A binder for the carboxymethylenebutenolidase of Alphaproteobacteria faces a site of mixed chemistry. Helices and loops present hydrophobic side chains alongside exposed backbone, a few polar groups and a charged arginine. Covering the greasy parts releases water, but any polar group buried along with them needs a new partner.

The target sequence is: MGETITLRGADGFEFSAYHEQAFTPRKGGVIVLQEIFGIDRHIRADVERWAKAGYEAIAPSLYDRRERHFTAAHDPEGLAAGVAHARATPLEQALTDIAACRDFLAARGKVFVVGYCYGGSLTWLSAAKVEGIAAAASYYGSLVQANAALRPLCPTIIHLGHTDPGIPADEVEKAVHEHNPDVPVYIYEGAGHGFNNDSPERYNEEAADLARARTRELFENA

The starting binder, a nanobody of 124 residues, is: QVQLVESGGGLVQAGGSLRLSCAASRRISDDYAMAWFRQAPGKEREFVAKIDWGKDITTYGDSVKGRFTISRDKGKNTVYLQMDSLKPEDTAVYYCAAGDIIFALGHPAEIEYWGQGTQVTVSS

In silico complex, binder last:
Amino acid sequence: MGETITLRGADGFEFSAYHEQAFTPRKGGVIVLQEIFGIDRHIRADVERWAKAGYEAIAPSLYDRRERHFTAAHDPEGLAAGVAHARATPLEQALTDIAACRDFLAARGKVFVVGYCYGGSLTWLSAAKVEGIAAAASYYGSLVQANAALRPLCPTIIHLGHTDPGIPADEVEKAVHEHNPDVPVYIYEGAGHGFNNDSPERYNEEAADLARARTRELFENA
Amino acid sequence: QVQLVESGGGLVQAGGSLRLSCAASRRISDDYAMAWFRQAPGKEREFVAKIDWGKDITTYGDSVKGRFTISRDKGKNTVYLQMDSLKPEDTAVYYCAAGDIIFALGHPAEIEYWGQGTQVTVSS
């Protein structure tokens, strides 16, 4: 099981992160970026999956400046609280915390970034703005389309659900490829927003399994 | 607090056109989008269209793409929905909505502010 550690970013703020050592000889380090619900059971499970796959994995608690150790249930009240915290967290502060995670992991090898929804947006931004990332995988990030002109500094892939009502997968692919023709954009038929989250109303096991396999292949070959 | 007030609903013949407006009570941040959702009788509220306030990026639901156009006037704090080639299936209460673009805004739970709704009825 992982443990909570404390890191300090360049702005001097100390924040918590969920951390797990690689279970096998270390292949690299992975930063796992949360959805709006904080470091919940889904994010902790993702850290553990990376650790089992041979990666030292860390998930920063991105809302700590507003509420330390925030986590919420996937219900209307939890969604509203998570939305409020994300809105109160400037993207530059989140990027500062991501860079601190990069510094922590980089001492021991290559660093990768993966993230989902809110974290999917931050993954795209990190790929373009945080140096020293060896590869990145973004899942259904709402800010990708508006920021499609940013150029990743590392090999980057994007996973989108075709039936996501708020993220128009075909238009996102077009916008990304206009400026970054070599960035793979994988569109999953029958999958909606949050298809990798195993909550009953969102999960698409086939899409999640394939997206996870593609992400692992990217990180192992980077 | 932001209050959203819709107008422009009404009765129209199939194949006709209608334009909805939604005025916001305060200036809309460039970090927000304004959107339209609709709710037909006996159905859940569904996404229709959104427009990013800062970058003017538009998104449409599949059932309205090519027929509806969302636009904005930043000076008037107003979003518009031009509805062309209307079908009886477009009959619904149309809701103006606003929320932070860090979220996809395709699900009602992600919306921060709602209007009271305006009825659109398309007769065959």

Numbering is sequential along each chain and follows no antibody scheme. Every structure and binding outcome here is computed, and none is measured.

At the start, the binder's CDR2 sets K50 and K55 against the backbone of target G166 and A146. Its CDR3 lays I101, I102 and F103 over hydrophobic target residues and pairs E112 with target R87. Each mutant is made from the running best, initially this design, and compared with it.

Problem 1. Can I101A/E112R be regarded as beneficial for engagement of the target?

Solution. No, it is predicted to be severely detrimental, and the starting design stays. Binder I101 rests on target L143 and E112 forms a salt bridge with target R87, whereas the mutant cannot be placed reliably. Alanine offers less hydrophobic surface, and arginine would face a like charge, so either mutation could be responsible.

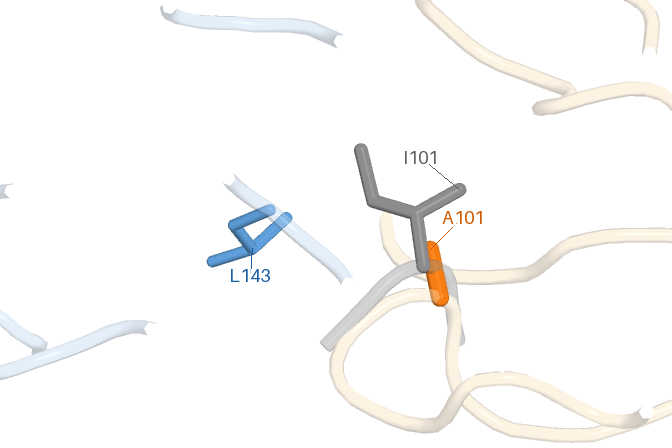
I101A beside target L143, with the old side chain gray, the new one orange and target residues blue, as in all the close-ups. These views use one predicted model apiece and draw its polar contacts as dashes; only those that persist from model to model count as bonds in the text.

Problem 2. Is binding gained or reduced with D52F/G106T?

Solution. Gained, by prediction, and this mutant becomes the running best. Binder D52 only grazes target A146, while F52 packs against it. Position 106 stays at the edge of target P165 and G166. Elsewhere, binder I57 leaves target A146 and binder A104 leaves target I167. Exchanging a carboxylate for a ring beside a methyl group is a plausible source of the gain, although the two mutations are not separated.

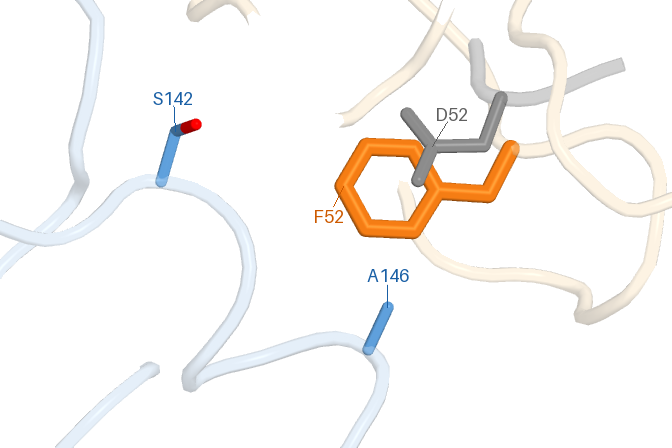
D52F with target S142 and A146.

Problem 3. Does F52L/I101N/F103M weaken the interaction between the binder and the target?

Solution. Yes, it greatly weakens the modelled interaction. L52 hardly reaches target A146. N101 keeps the backbone hydrogen bond to target S142 but gives up L143, and M103 holds target I36 and V83 but loses A86. Binder I102 also slips off target L91. Thinner hydrophobic packing at several places probably adds up.

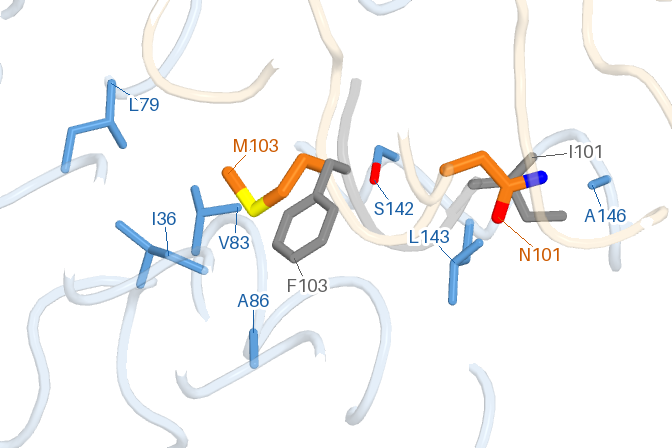
F103M and I101N among target I36, V83, A86, S142 and L143.

Problem 4. Would the K55L/I57L/F103L mutant bind the target more weakly than the running best, or more strongly?

Solution. Far more weakly, the prediction says. L55 lies against target A146 but cannot donate lysine's hydrogen bond to its backbone. L57 meets target Q145 as isoleucine does. L103, like methionine before it, keeps target I36 and V83 but misses A86, which suggests that the phenyl ring spans this patch better.

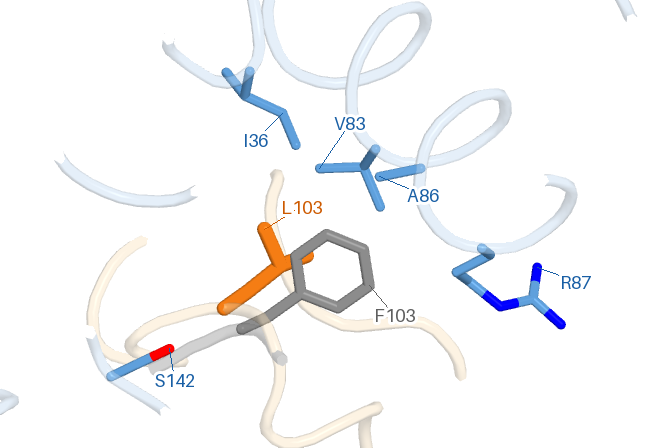
F103L with target I36, V83, A86 and R87.

Problem 5. Compare the D100N/I102Q mutant with the running best: which binds the target more tightly?

Solution. The mutant is predicted to, and both mutations are carried forward. The contacts do not explain why. Position 100 has no lasting contact as either residue. Q102 keeps target L143 but loses L91 and Y118, and the backbone hydrogen bonds from binder positions 101 and 102 to target S142 disappear. Removing the charge at 100 might help indirectly.

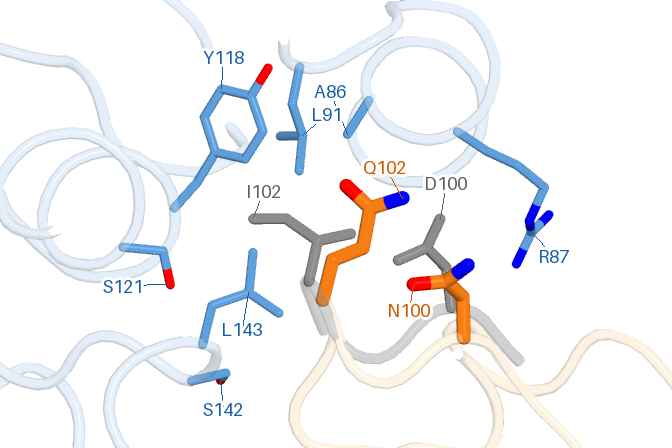
I102Q and D100N with target L91, Y118, S142 and L143.

Problem 6. Can I101M/E112I be regarded as beneficial for engagement of the target?

Solution. No, the computed effect is strongly detrimental. M101 still sits on target L143, and I112 packs against target R87, which E112 only brushes in the running best. Lost contact is therefore no explanation. Methionine's flexibility may carry a cost, as may removing a negative charge near arginine.

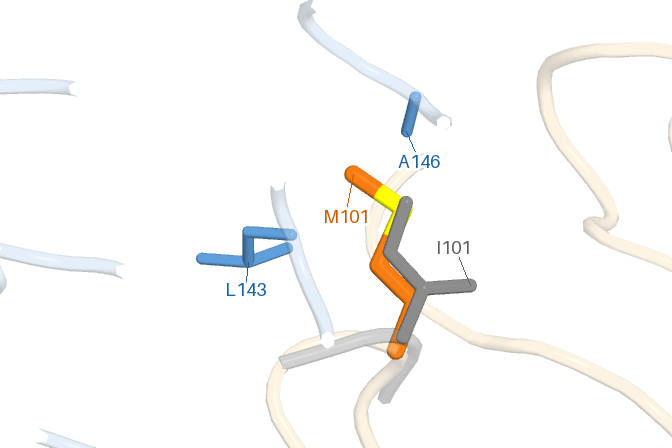
I101M beside target L143 and A146.

Problem 7. Is binding gained or reduced with F52W/I57P/E112V?

Solution. Reduced, and sharply, in the prediction. W52 and P57 retain the contacts with target A146 and Q145, V112 stays on the fringe of target R87, and binder Q102 even gains a backbone hydrogen bond to target S142. The cause is not evident from these contacts. Proline may strain CDR2, the indole may be too bulky, or the acid at 112 may be missed.

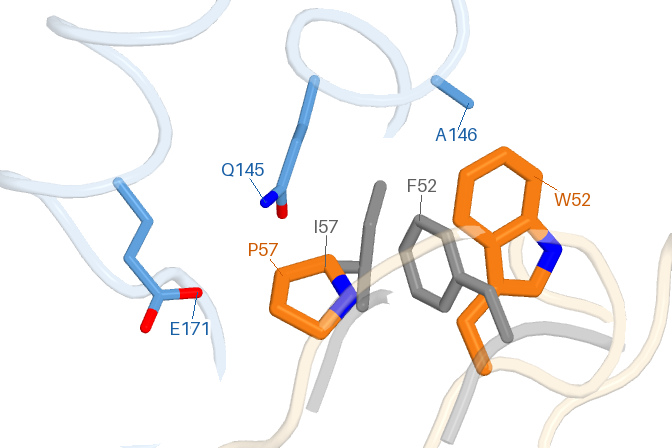
F52W and I57P with target Q145, A146 and E171.

Problem 8. Does I101T/H107L weaken the interaction between the binder and the target?

Solution. Yes, the interaction is expected to be much weaker. L107 leans on target L79 just as histidine does, but T101 only skims target S142 and L143, where isoleucine packs on L143. Threonine is smaller and more polar, so reduced cover of that leucine is a reasonable suspect.

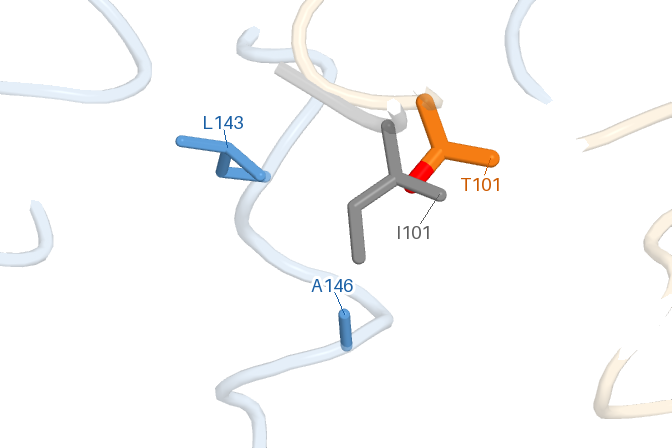
I101T beside target L143 and A146.

Problem 9. Would the F52R/E110Q/E112D mutant bind the target more weakly than the running best, or more strongly?

Solution. Much more weakly, as modelled. R52 trades packing on target A146 for a hydrogen bond to Q145, and binder K55 loses its bond to the A146 backbone. Q110 keeps a backbone hydrogen bond to target R87, D112 forms a salt bridge there, and the backbone of binder Q102 bonds to target S142. The new polar links apparently fail to repay the losses, perhaps because each competes with water.

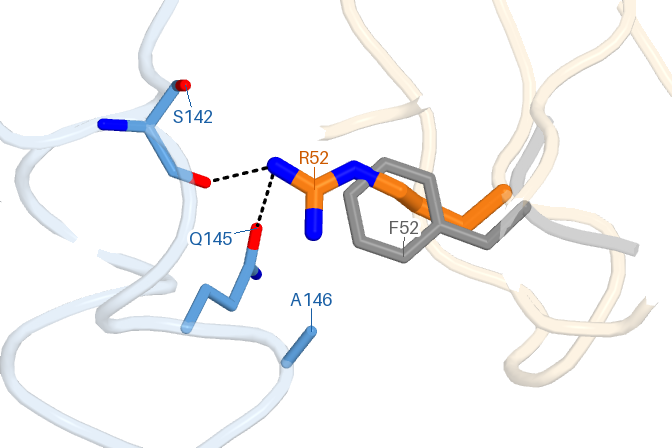
F52R with target S142, Q145 and A146.

Problem 10. Compare the Q102I/A104G/H107N mutant with the running best: which binds the target more tightly?

Solution. The mutant does in the prediction, and it becomes the running best. The restored I102 packs on target Y118 as well as L143, and binder positions 101 and 102 again make backbone hydrogen bonds to target S142. G104, like alanine, only grazes target S142 and G166. N107 draws back from target L79, while binder T106 settles onto target P165. Better seating of CDR3 seems the likely reason, though no one mutation can claim it.

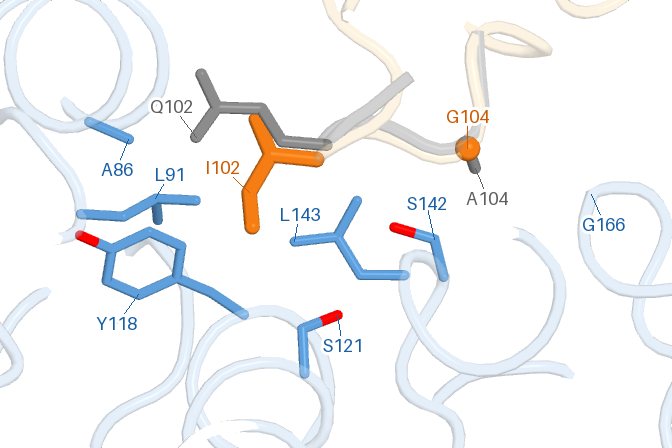
Q102I and A104G with target Y118, S142, L143 and G166.

Problem 11. Can F103E/T106E/E112W be regarded as beneficial for engagement of the target?

Solution. No, it is predicted to be highly detrimental, and no trustworthy arrangement of the complex emerges. In the running best, F103 covers target V83 and A86, T106 meets target P165, and E112 has its salt bridge with target R87 again. The mutations would put two carboxylates against nonpolar surfaces while removing one that has a partner.

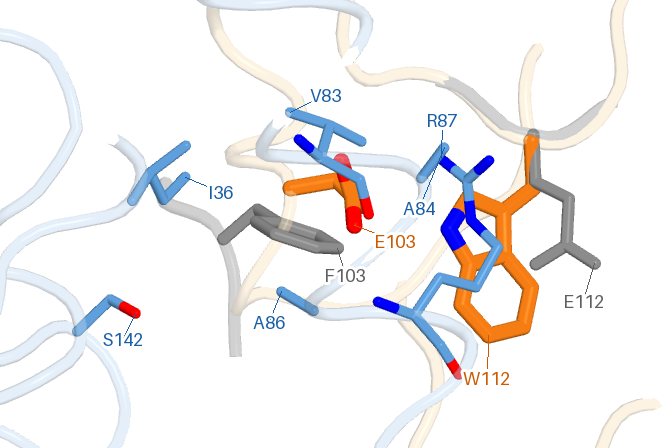
F103E and E112W, laid onto the earlier design's pose, with target I36, V83, A86 and R87.

Problem 12. Is binding gained or reduced with G104S/P108E/E112D?

Solution. Reduced, by prediction. S104 adds packing on target G166, position 108 has no steady contact before or after, and D112 preserves both packing and salt bridge with target R87. These contacts leave the decline unexplained. Replacing a glycine and a proline could change the shape that CDR3 prefers.

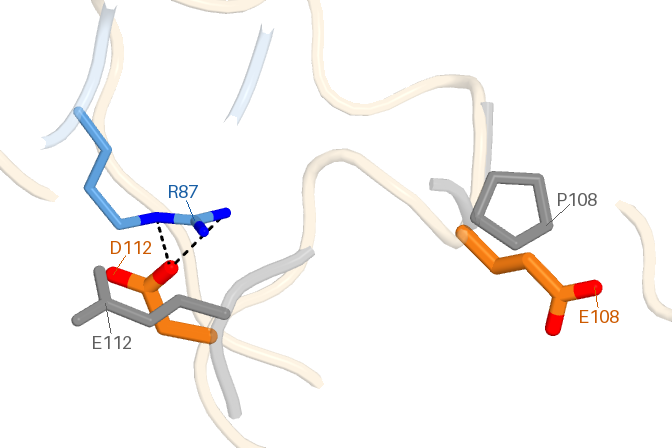
E112D and P108E with target R87.

Problem 13. Does F52Y/E112D weaken the interaction between the binder and the target?

Solution. Yes, it weakens the computed interaction. Y52 stays on target A146 and adds a hydrogen bond to the backbone of S142, while D112 still pairs with target R87. No lost contact accounts for this. Stripping water from the hydroxyl may cost more than its bond returns, or the shorter acid may pair less comfortably.

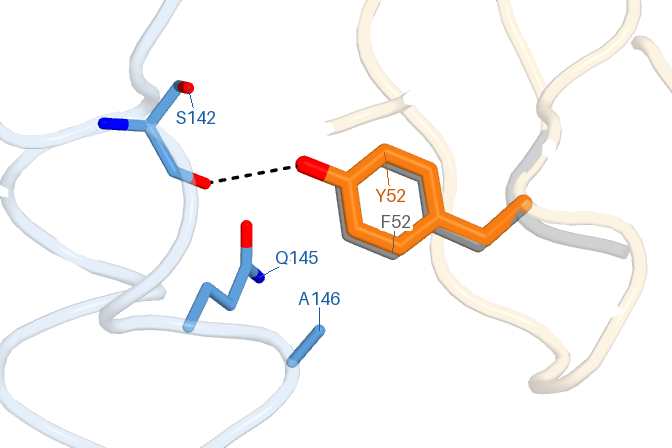
F52Y with target S142, Q145 and A146.

Problem 14. Would the K50N/K55M/I102S mutant bind the target more weakly than the running best, or more strongly?

Solution. Far more weakly, according to a prediction that finds no dependable placement for it. The mutations remove both lysines that bond to target backbone, at G166 and A146, along with the isoleucine on target Y118 and L143. Disturbing CDR2 and CDR3 together probably leaves too little to hold the binder in position.

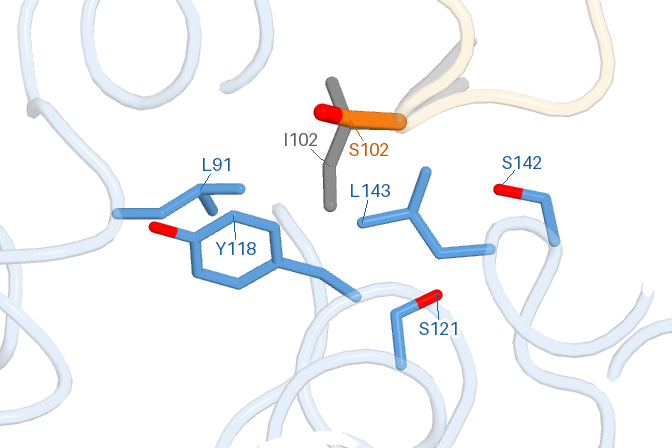
I102S, laid onto the earlier design's pose, with target L91, Y118, S142 and L143.

Problem 15. Compare the F52Y/N107H mutant with the running best: which binds the target more tightly?

Solution. The running best does, as modelled. Y52 again bonds to the backbone of target S142 while resting on A146, and H107 regains target L79, but binder T59 comes off target P168. Tyrosine has now fallen short alongside two different mutations, which casts suspicion on its hydroxyl without isolating it.

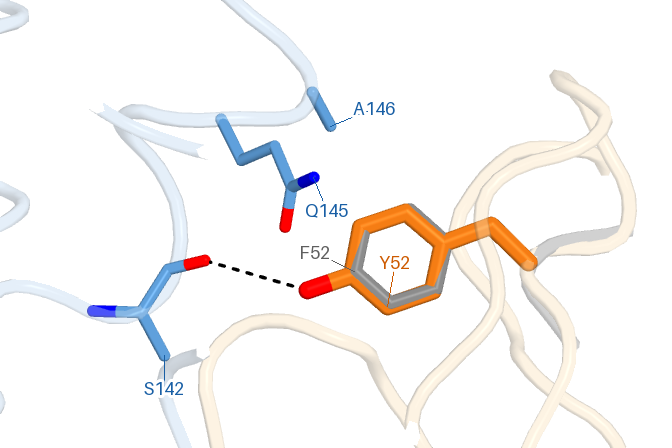
F52Y in this mutant, beside target S142, Q145 and A146.

Problem 16. Can K55E/I111D be regarded as beneficial for engagement of the target?

Solution. No, it is expected to be very detrimental, and the binder's position becomes uncertain. K55 donates a hydrogen bond to the backbone of target A146, which glutamate's carboxylate cannot do. I111 scarcely meets target R87, so any harm from aspartate there may come through the binder's own loop structure.

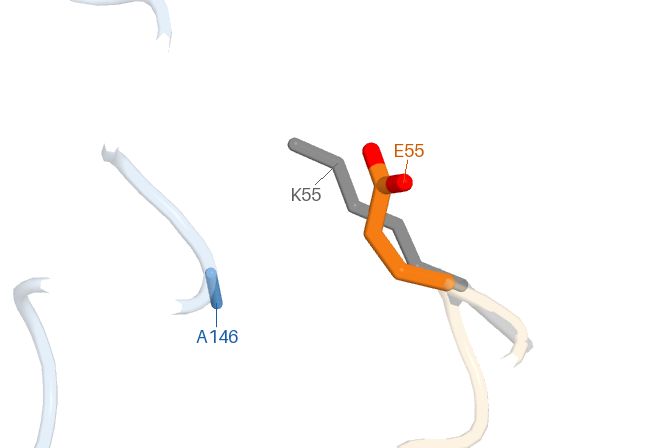
K55E, laid onto the earlier design's pose, beside target A146.

Problem 17. Is binding gained or reduced with F52V/E110I?

Solution. Greatly reduced, in the prediction. V52 loses steady contact with the target, and binder I57 takes up target A146. I110 exchanges a backbone hydrogen bond to target R87 for packing on L79 and V83, while binder A109 loses L79. Binder I101 and I102 both lose their backbone bonds to target S142, and G104 gains one. The new hydrophobic contact seems to come with a shifted CDR3.

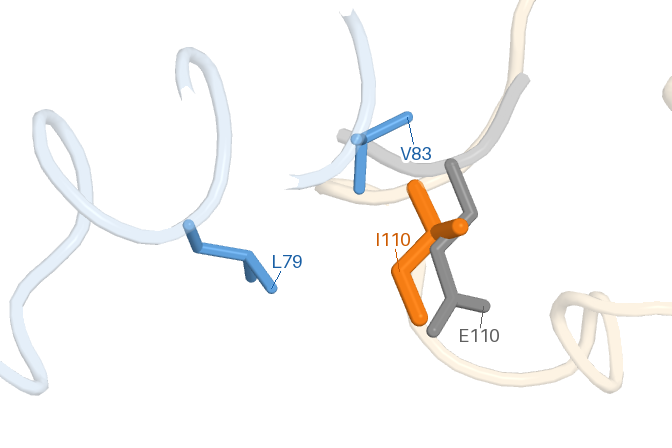
E110I with target L79 and V83.

The overall best is the mutant from Problem 10, which is predicted to bind far better than the start. It carries D52F/D100N/A104G/G106T/H107N, with position 102 returned to isoleucine.

Its sequence is: QVQLVESGGGLVQAGGSLRLSCAASRRISDDYAMAWFRQAPGKEREFVAKIFWGKDITTYGDSVKGRFTISRDKGKNTVYLQMDSLKPEDTAVYYCAAGNIIFGLTNPAEIEYWGQGTQVTVSS

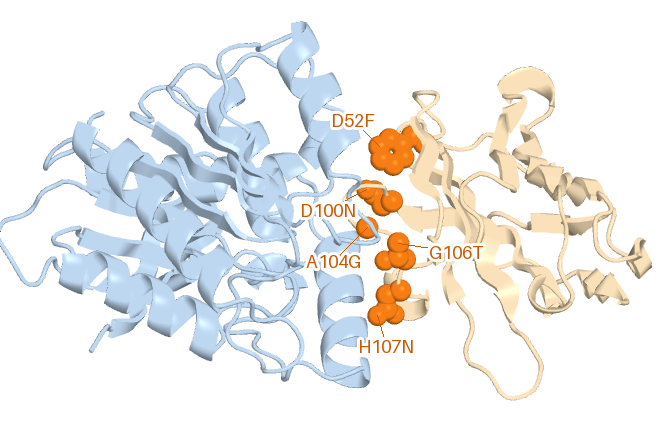
The whole final complex, with the target pale blue, the binder pale orange and the side chains that differ from the start as orange spheres.

The predictions favor a hydrophobic stretch in CDR3: I101 on target L143, I102 on target Y118 and L143, and F103 across target V83 and A86, with the backbone of both isoleucines bonded to target S142. Position 102 has some latitude, since glutamine appears there in one improved mutant. In CDR2 they favor a plain phenyl ring at 52 against target A146, and lysines at 50 and 55 that donate hydrogen bonds to target backbone. Around the rim, the favored design sets T106 on target P165 and E110 and E112 at target R87, the latter as a salt bridge.

They disfavor mutants that put smaller, more flexible or polar side chains at 101 and 103, replace F52 or K55, or exchange E112, even for aspartate. Because the mutations come in groups, each of these preferences is an inference. An added hydrogen bond or hydrophobic contact is not enough to justify a mutation here, since several mutants gain one and are still predicted to bind more weakly.